Interviewer: The target is the serine-protein kinase RsbW from unclassified Chloroflexota.

Target sequence: MIEIAFTEMNVAGPYLFPAKCASLEPISELVEQAARLAGLDDQATGAIQLAVEEACDNIIEHAYGPDIEGDIECTFEIVAEGLVVTLHDHGRSFDPRRVSPPDLTSALEQRDVGGLGLHFIRQLTDDFRFAFDPLEGNSLRLLKRRSQNGSLDLQGLELPRSCLT

Starting binder: EEKEKEKKIVIFLKLMLKRVKYRMKKRKEQAGGDEEDKEDLEKHMKRKLKLVANYAIKEAKENGNDHSDEIEEILKKVMKQ

In silico complex, binder last:
């Protein structure tokens, strides 16, 4: 098991994995460690794990495909609102925004398309950004926020007057 | 409003499970006759199906309704296929 360690800049990684299905379990374990260190609750931890799994499956299937070997680079950053996970590869350009929108009305049970991954990532995360650079490859940055109800409940909190000038 | 959120969780679960199986079928076809690759893909599929189901169970419980039995039954049906 790889033990995640953040630097003094609250950044861990990059961690490199072969872009193969066998890497998905170690990646998911690393995401869980990062999420817990960033203070995410169990639900948010599960959500970001699923989002990263979908993103890694996209890299394996589309950026490299069956004929090209390559790596998935994972970087973790603890930010004020939670955890940022960045997935990077040097494969072919794959822009998930260019996939046709799903039919959300009558085709749910009958039509699945490979394009549903972006919609699941959007539902599981609080923000994401995709970028492609011809020299640096694909980058997907995922944000998952801490629950505000679990650790910090500022409703009804009154600051002592000594904190005011 | 709680009924709408519960329907969305079940729909999300069904779509995610169906997508996991769809993607796995494609990858098995691409693997051809390599039995070791197919075993790795099957292990990955089962792990991801459980992860999706566990997420849906937790999400349903946070909305005040325990759909664990329904979600587990859906997972069992998908795993048998």
């Amino acid at each position: 098991m790889i033990e995640i360690a953040f630097t003094e800049m609250n950044v861990a990684g990059p961690y490199l994995f072969p872009a193969k299905c066998a890497s998905l379990e170690p990646i998911s374990e690393l995401v869980e460690q990062a999420a817990r260190l960033a203070g995410l609750d169990d639900q948010a931890t599960g959500a970001i794990q699923l989002a990263v799994e979908e993103a890694c499956d996209n890299i394996i299937e589309h950026a490299y495909g069956p004929d090209i070997e390559g790596d998935i680079e994972c970087t973790f950053e603890i930010v004020a609102e939670g955890l940022v996970v960045t997935l990077h590869d040097h494969g072919r350009s794959f822009d998930p925004r260019r996939v046709s929108p799903p039919d959300l009305t009558s085709a749910l049970e009958q039509r699945d398309v490979g394009g549903l991954g972006l919609h699941f990532i959007r539902q599981l995360t609080d923000d994401f950004r995709f970028a492609f650079d011809p020299l640096e490859g694909n980058s997907l940055r995922l944000l998952k926020r801490r629950s505000q109800n679990g650790s910090l409940d500022l409703q009804g909190l009154e600051l002592p007057r000594s904190c005011l000038t | 409003e709680e009924k709408e959120k519960e329907k969305k969780i079940v729909i999300f679960l069904k779509l995610m499970l169906k997508r996991v199986k769809y993607r796995m079928k494609k990858r098995k076809e691409q693997a051809g006759g390599d039995e070791e690759d197919k075993e790795d893909l099957e292990k990955h599929m089962k792990r991801k199906l459980k992860l999706v189901a566990n997420y849906a169970i937790k999400e349903a419980k946070e909305n005040g309704n325990d759909h664990s039995d329904e979600i587990e039954e859906i997972l069992k049906k998908v795993m048998k296929q």

Designer: All structures and binding effects here come from prediction, not from laboratory measurement.

Interviewer: What do the binder mutations N54K and E62K do?

Designer: The pair is predicted to be neutral, so the starting design remains the current lead. On the binder's second helix, position 54 makes no steady contact either way. Lys62 still touches the target's Gln43 and removes a like-charge pairing with its Asp41, without evident benefit.

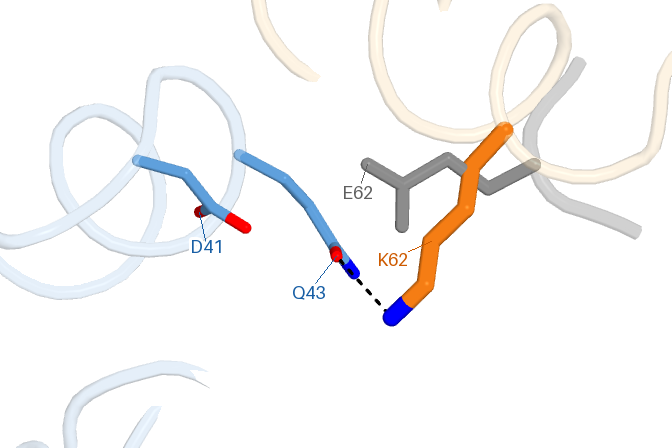
E62K near the target's Asp41 and Gln43, with the old side chain gray, the new one orange and target residues blue. Only one of the repeated predictions is pictured each time, with dashes for its possible hydrogen bonds; only those that persist from model to model count as bonds in the text.

Interviewer: And E62Y?

Designer: It is also predicted to be neutral, and is dropped. Tyrosine trades the Gln43 contact and the unfavorable charge near Asp41 for a hydrogen bond to the target's Asn149.

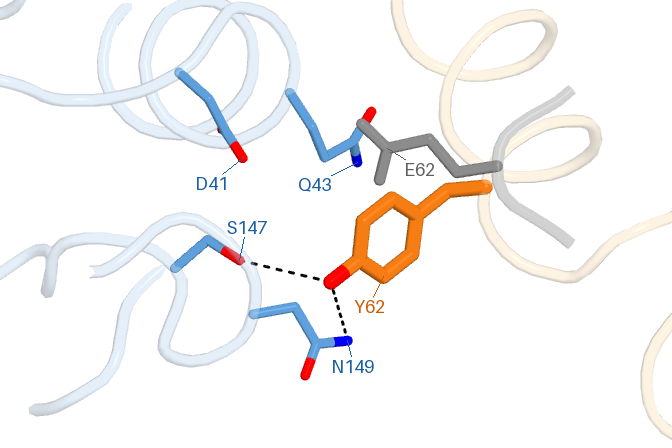
E62Y with the target's Asp41, Gln43, Ser147 and Asn149.

Interviewer: What about R23Y with R27H, on the first helix?

Designer: They are predicted to impair binding severely. Arg23 forms salt bridges with the target's Glu54, Asp57 and Glu61, and Arg27 also pairs with Asp57. Tyr23 merely rests against Asp57, and His27 has no steady partner. This acidic patch probably needs positive charge.

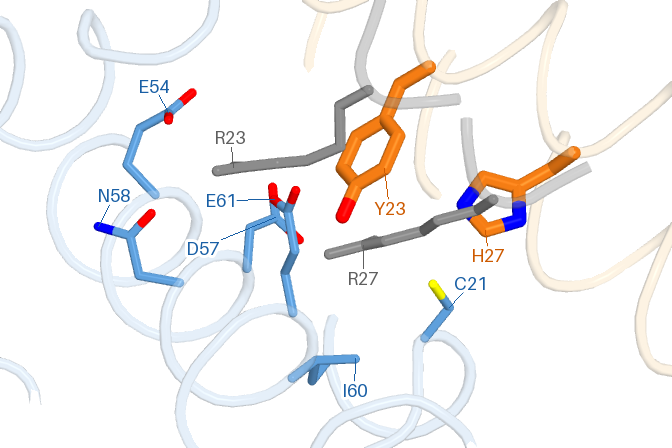
R23Y and R27H with the target's Glu54, Asp57, Asn58 and Glu61.

Interviewer: How does a round with F12L and E59I go?

Designer: It is predicted to be deleterious. On the first helix, Leu12 keeps the target's Phe120 but exchanges Leu124 for Leu157. On the second, Ile59 touches the target's Gln43 without glutamate's hydrogen bonds. Either mutation could be responsible.

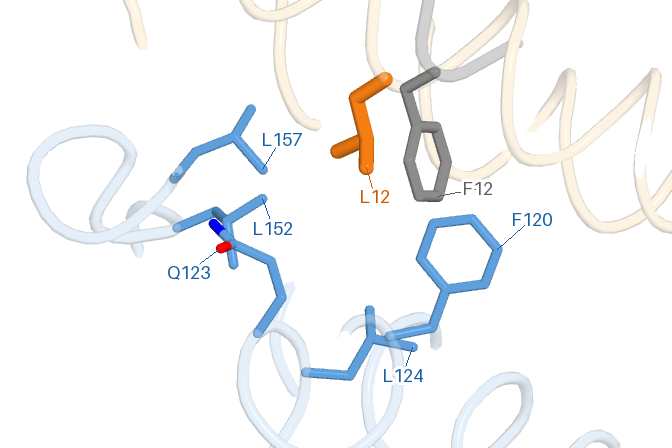
F12L with the target's Phe120, Leu124 and Leu157.

Interviewer: What happens with V52Y and Y55T?

Designer: They are predicted to be very damaging, and the binder can no longer be placed reliably. In the current lead, Tyr55 on the second helix covers the target's Gln43, Ala47, Leu50 and Leu124, while Val52 grazes Leu50. Losing the ring or crowding its neighborhood could explain this.

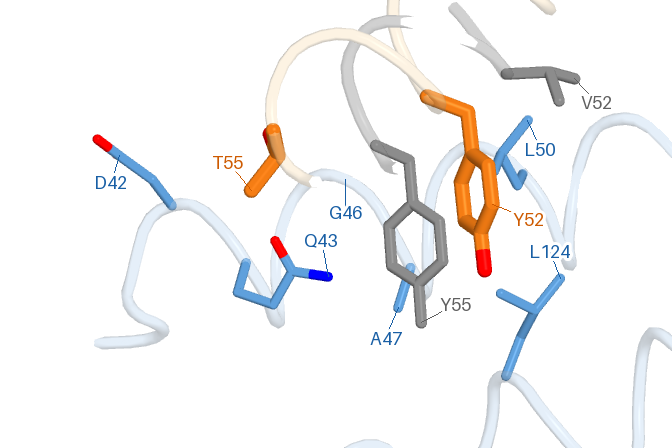
V52Y and Y55T laid onto the earlier pose, with the target's Gln43, Ala47, Leu50 and Leu124.

Interviewer: And K48T with E59R?

Designer: Together they are predicted to impair binding. Lys48, on the second helix, forms salt bridges with the target's Glu54 and Asp57, whereas short, uncharged threonine only touches Glu53. Arg59 loses hold of the target's Gln43, so both losses may contribute.

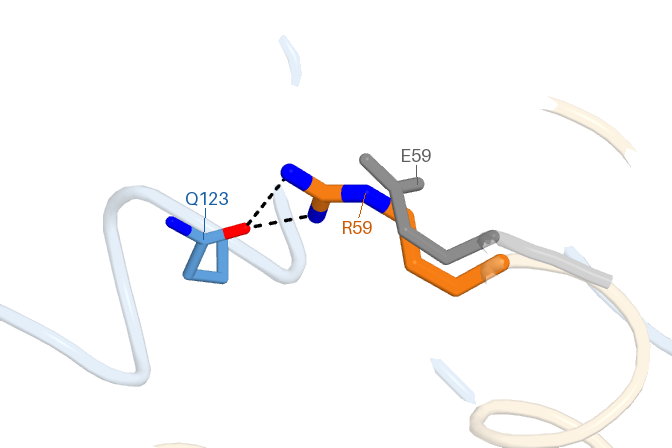
E59R near the target's Gln123, with the old binder laid onto the new pose.

Interviewer: What comes of R19Y and H44V?

Designer: This combination is predicted to be deleterious. On the first helix, Tyr19 replaces arginine's salt bridge to the target's Glu54 with a hydrogen bond, and loses the backbone bonds to Val113 and Gly114. On the second, Val44 keeps the target's Leu24 but loses Cys21. Their effects cannot be separated.

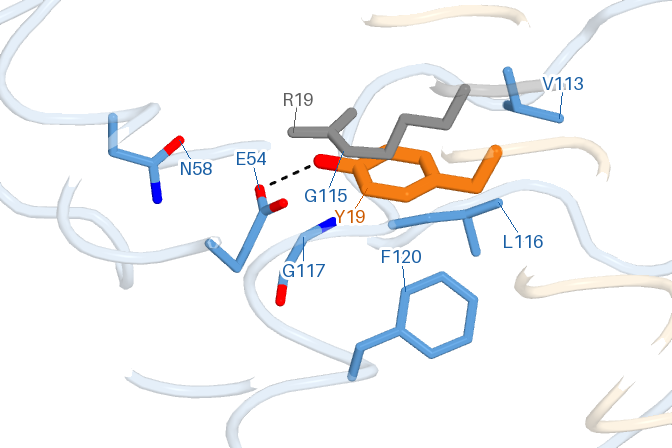
R19Y with the target's Glu54, Val113, Leu116 and Phe120.

Interviewer: How about M16L alone?

Designer: It is predicted to impair binding. Met16, on the first helix, lies against the target's Glu54 and Phe120, but leucine reaches only Phe120. Methionine's longer, flexible chain probably fits better.

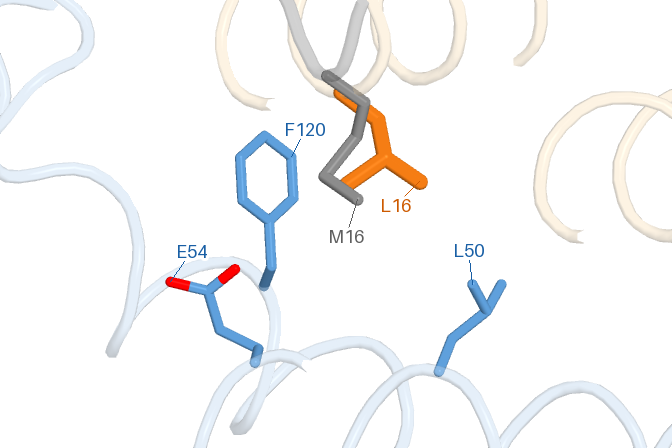
M16L with the target's Leu50, Glu54 and Phe120.

Interviewer: And R27H by itself?

Designer: It is predicted to be damaging, though less so than with R23Y. Histidine gives up the target's Cys21 and Asp57, and the neighboring binder residue Arg23 loses its bonds to the target's Glu54 and Asn58. Comparing the two rounds suggests that both arginines matter.

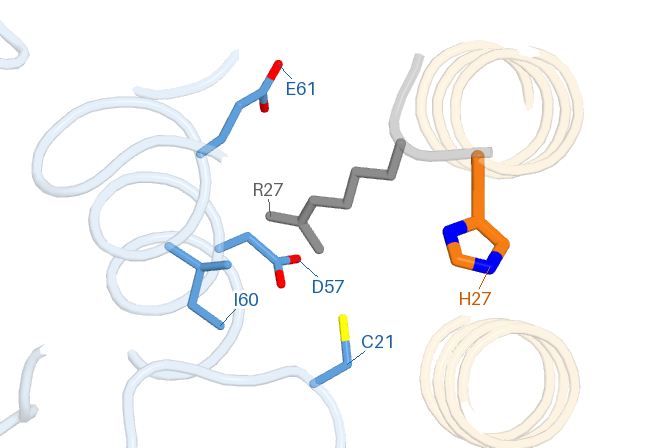
R27H with the target's Cys21, Asp57 and Glu61.

Interviewer: What does R19S do alongside E62K?

Designer: The pair is predicted to improve binding and becomes the current lead. Lys62 now forms a salt bridge with the target's Asp41, turning likely repulsion into attraction. Ser19 gives up arginine's polar bonds but still touches the target's Phe120, and the binder's His44 gains a hydrogen bond to the target's Asp57. E62K was part of a neutral pair earlier, so lysine alone cannot be credited.

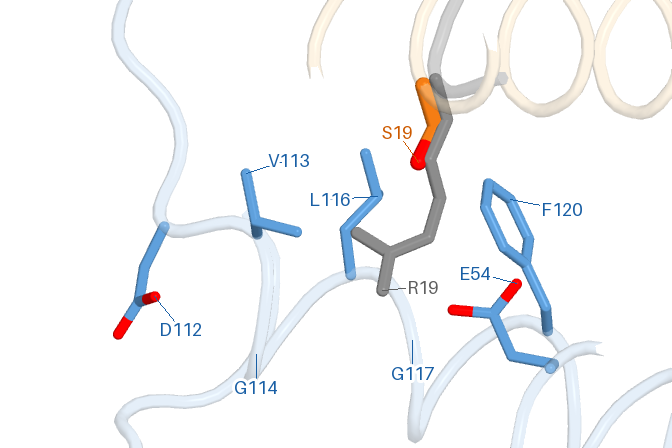
R19S with the target's Glu54, Val113, Gly114 and Phe120.

Interviewer: What about E59L on that background?

Designer: It is predicted to be beneficial and is carried forward. Leucine replaces a hydrogen bond to the target's Gln43 with nonpolar contact, and the binder's Tyr55 gains contact with the target's Gly46. A snugger local fit may be the reason, although the similar isoleucine was part of a losing pair.

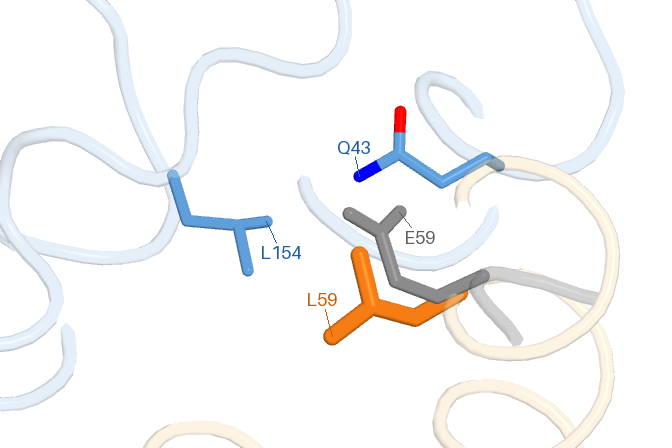
E59L with the target's Gln43 and Leu154.

Interviewer: And Y22Q with N65I?

Designer: They are predicted to be advantageous, and both join the current lead. Gln22, on the first helix, abandons tyrosine's contacts with the target's Val113 and Gly114, while loop position 65 has no steady partner before or after. The binder's Arg23 gains contact with the target's Asp57 and Glu61, but the contacts offer no clear explanation.

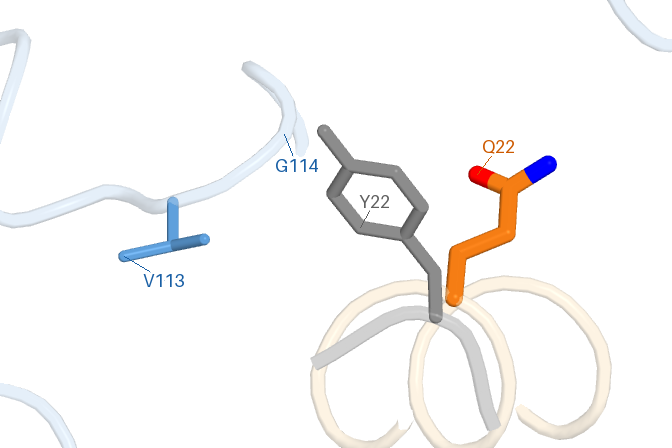
Y22Q with the target's Val113 and Gly114.

Interviewer: What does V10L do?

Designer: It is predicted to be neutral and is not kept. Neither side chain at this first-helix position steadily touches the target.

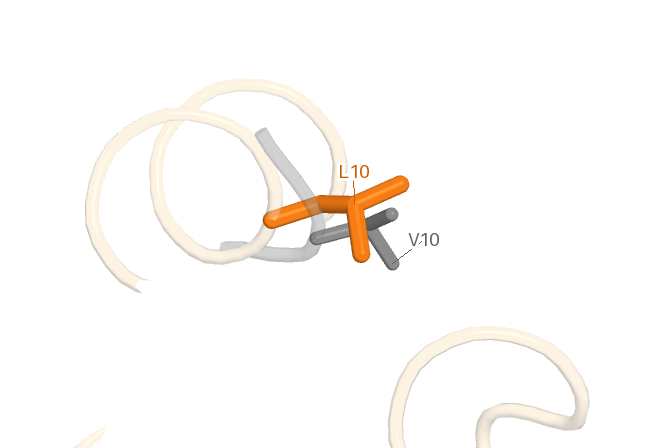
V10L, with no target residue close enough to be drawn.

Interviewer: How do Y55D and K62D fare?

Designer: They are predicted to be strongly deleterious. Tyr55 hydrogen-bonds to the target's Gln43 and covers Gly46, Ala47, Leu50 and Leu124, a largely nonpolar surface that aspartate scarcely reaches. Asp62 forfeits the salt bridge to the target's Asp41 and a hydrogen bond to Ser147. Both acids seem poorly matched to their surroundings.

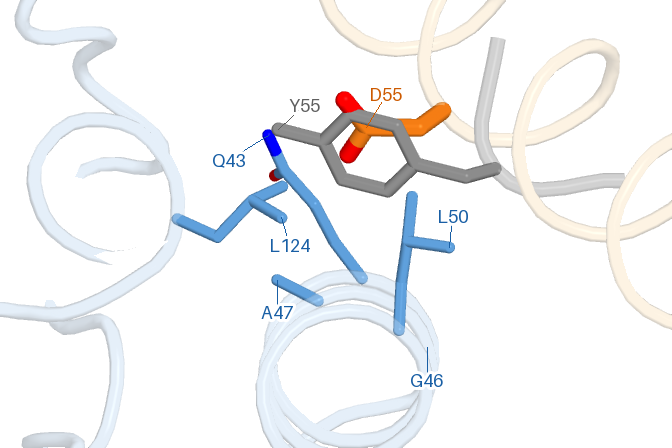
Y55D with the target's Gln43, Gly46, Ala47, Leu50 and Leu124.

Interviewer: What about L15S with L59Y?

Designer: The pair is predicted to be tolerated, with no gain, so the current lead stays. Ser15, on the first helix, keeps the target's Phe120 but loses Pro160 and Cys163, while Tyr59 keeps Gln43 but loses Leu154. The pose shifts, which may offset those losses.

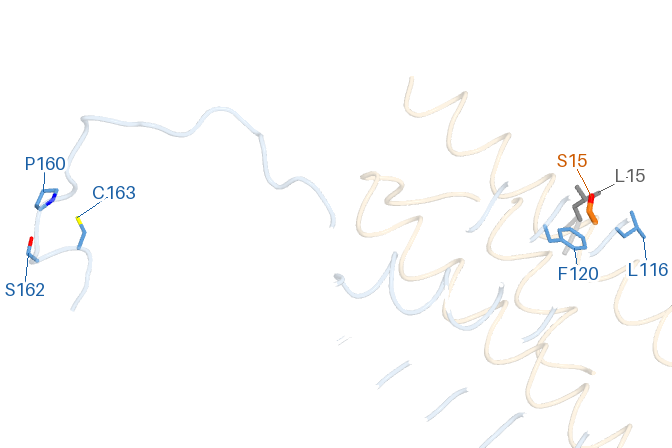
L15S with the target's Phe120, Pro160 and Cys163.

Interviewer: And F12L with R47L?

Designer: These are predicted to impair binding. Phe12 nestles among the target's Phe120, Gln123, Leu124 and Leu157, of which leucine retains only Leu157. On the second helix, Leu47 adds contact with the target's Ser28 but loses the salt bridge to Glu53. Both rounds containing F12L do worse, though neither isolates it.

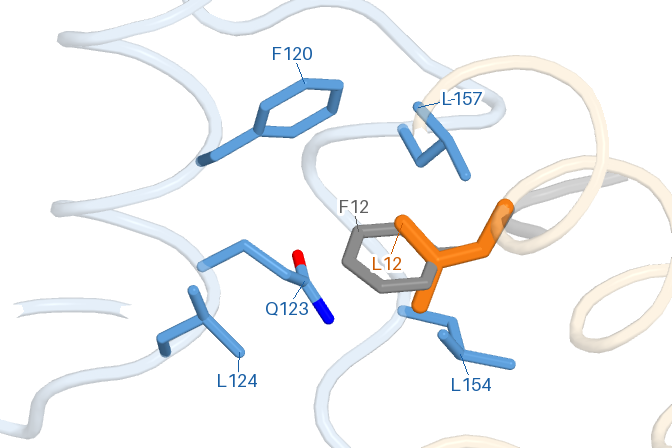
F12L with the target's Phe120, Gln123, Leu124 and Leu157.

Interviewer: What happens with Y55F?

Designer: It is predicted to be neutral and is not adopted. Phenylalanine loses the hydrogen bond to the target's Gln43 but covers the same surface, suggesting that the ring matters more than the hydroxyl.

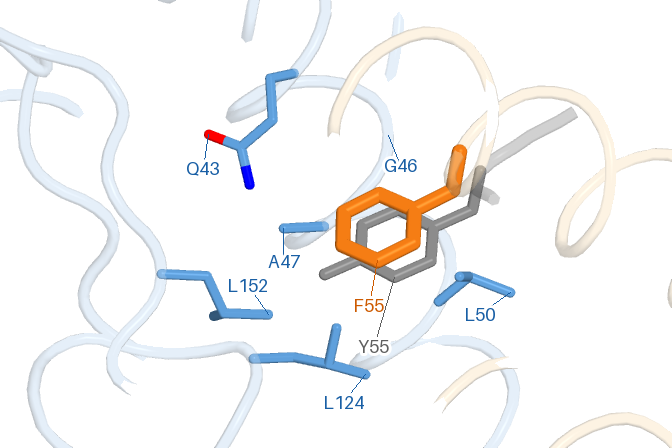
Y55F with the target's Gln43, Gly46, Ala47, Leu50 and Leu124.

Interviewer: And L15I?

Designer: It is predicted to be tolerated without improvement, so Leu15 stays. Isoleucine keeps the target's Phe120 and swaps Pro160 and Cys163 for Leu108 and Leu159, apparently an even trade.

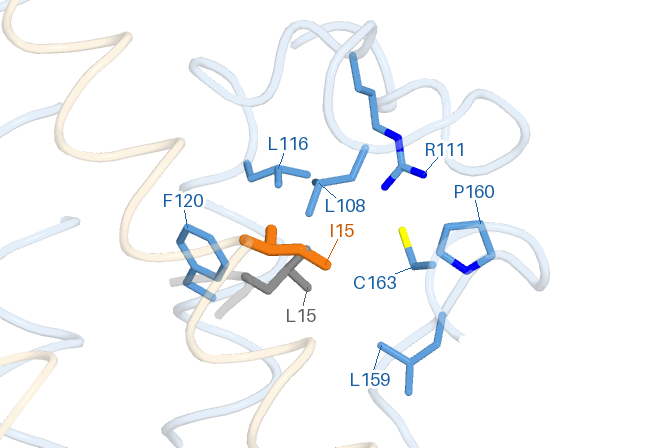
L15I with the target's Leu108, Phe120, Leu159, Pro160 and Cys163.

Interviewer: Which design comes out best overall?

Designer: The one carrying R19S, Y22Q, E59L, E62K and N65I. It is predicted to bind far better than the starting design, with a confidently modelled interface.

Final binder: EEKEKEKKIVIFLKLMLKSVKQRMKKRKEQAGGDEEDKEDLEKHMKRKLKLVANYAIKLAKKNGIDHSDEIEEILKKVMKQ

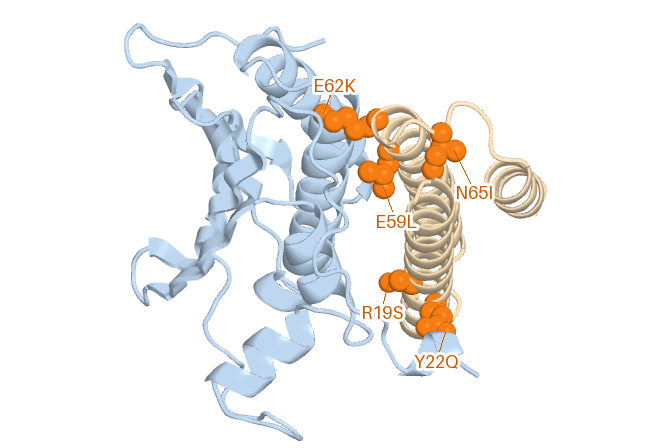
The final complex, with the target pale blue, the binder pale orange and side chains that differ from the start as orange spheres.

Interviewer: What does this target want from a binder?

Designer: The predictions favor positive side chains facing its acidic stretch of Glu53, Glu54, Asp57 and Glu61. The binder supplies Arg23, Arg27, Arg47 and Lys48, with Arg27 the only one tested alone.

They also favor nonpolar cover: an aromatic ring at binder position 55 over the target's Ala47, Leu50 and Leu124, and Met16 and probably Phe12 against its Phe120. Near the target's Gln43 and Asp41, the favored binder residues are Leu59 and Lys62, the latter in combination with a small Ser19. Binder positions 10 and 15 appear more forgiving.

The changes to avoid, on these predictions, are removing the positive charges over the acidic stretch, replacing Met16 with leucine and, judging from paired mutations, shrinking Phe12 or putting a small polar or acidic residue at position 55.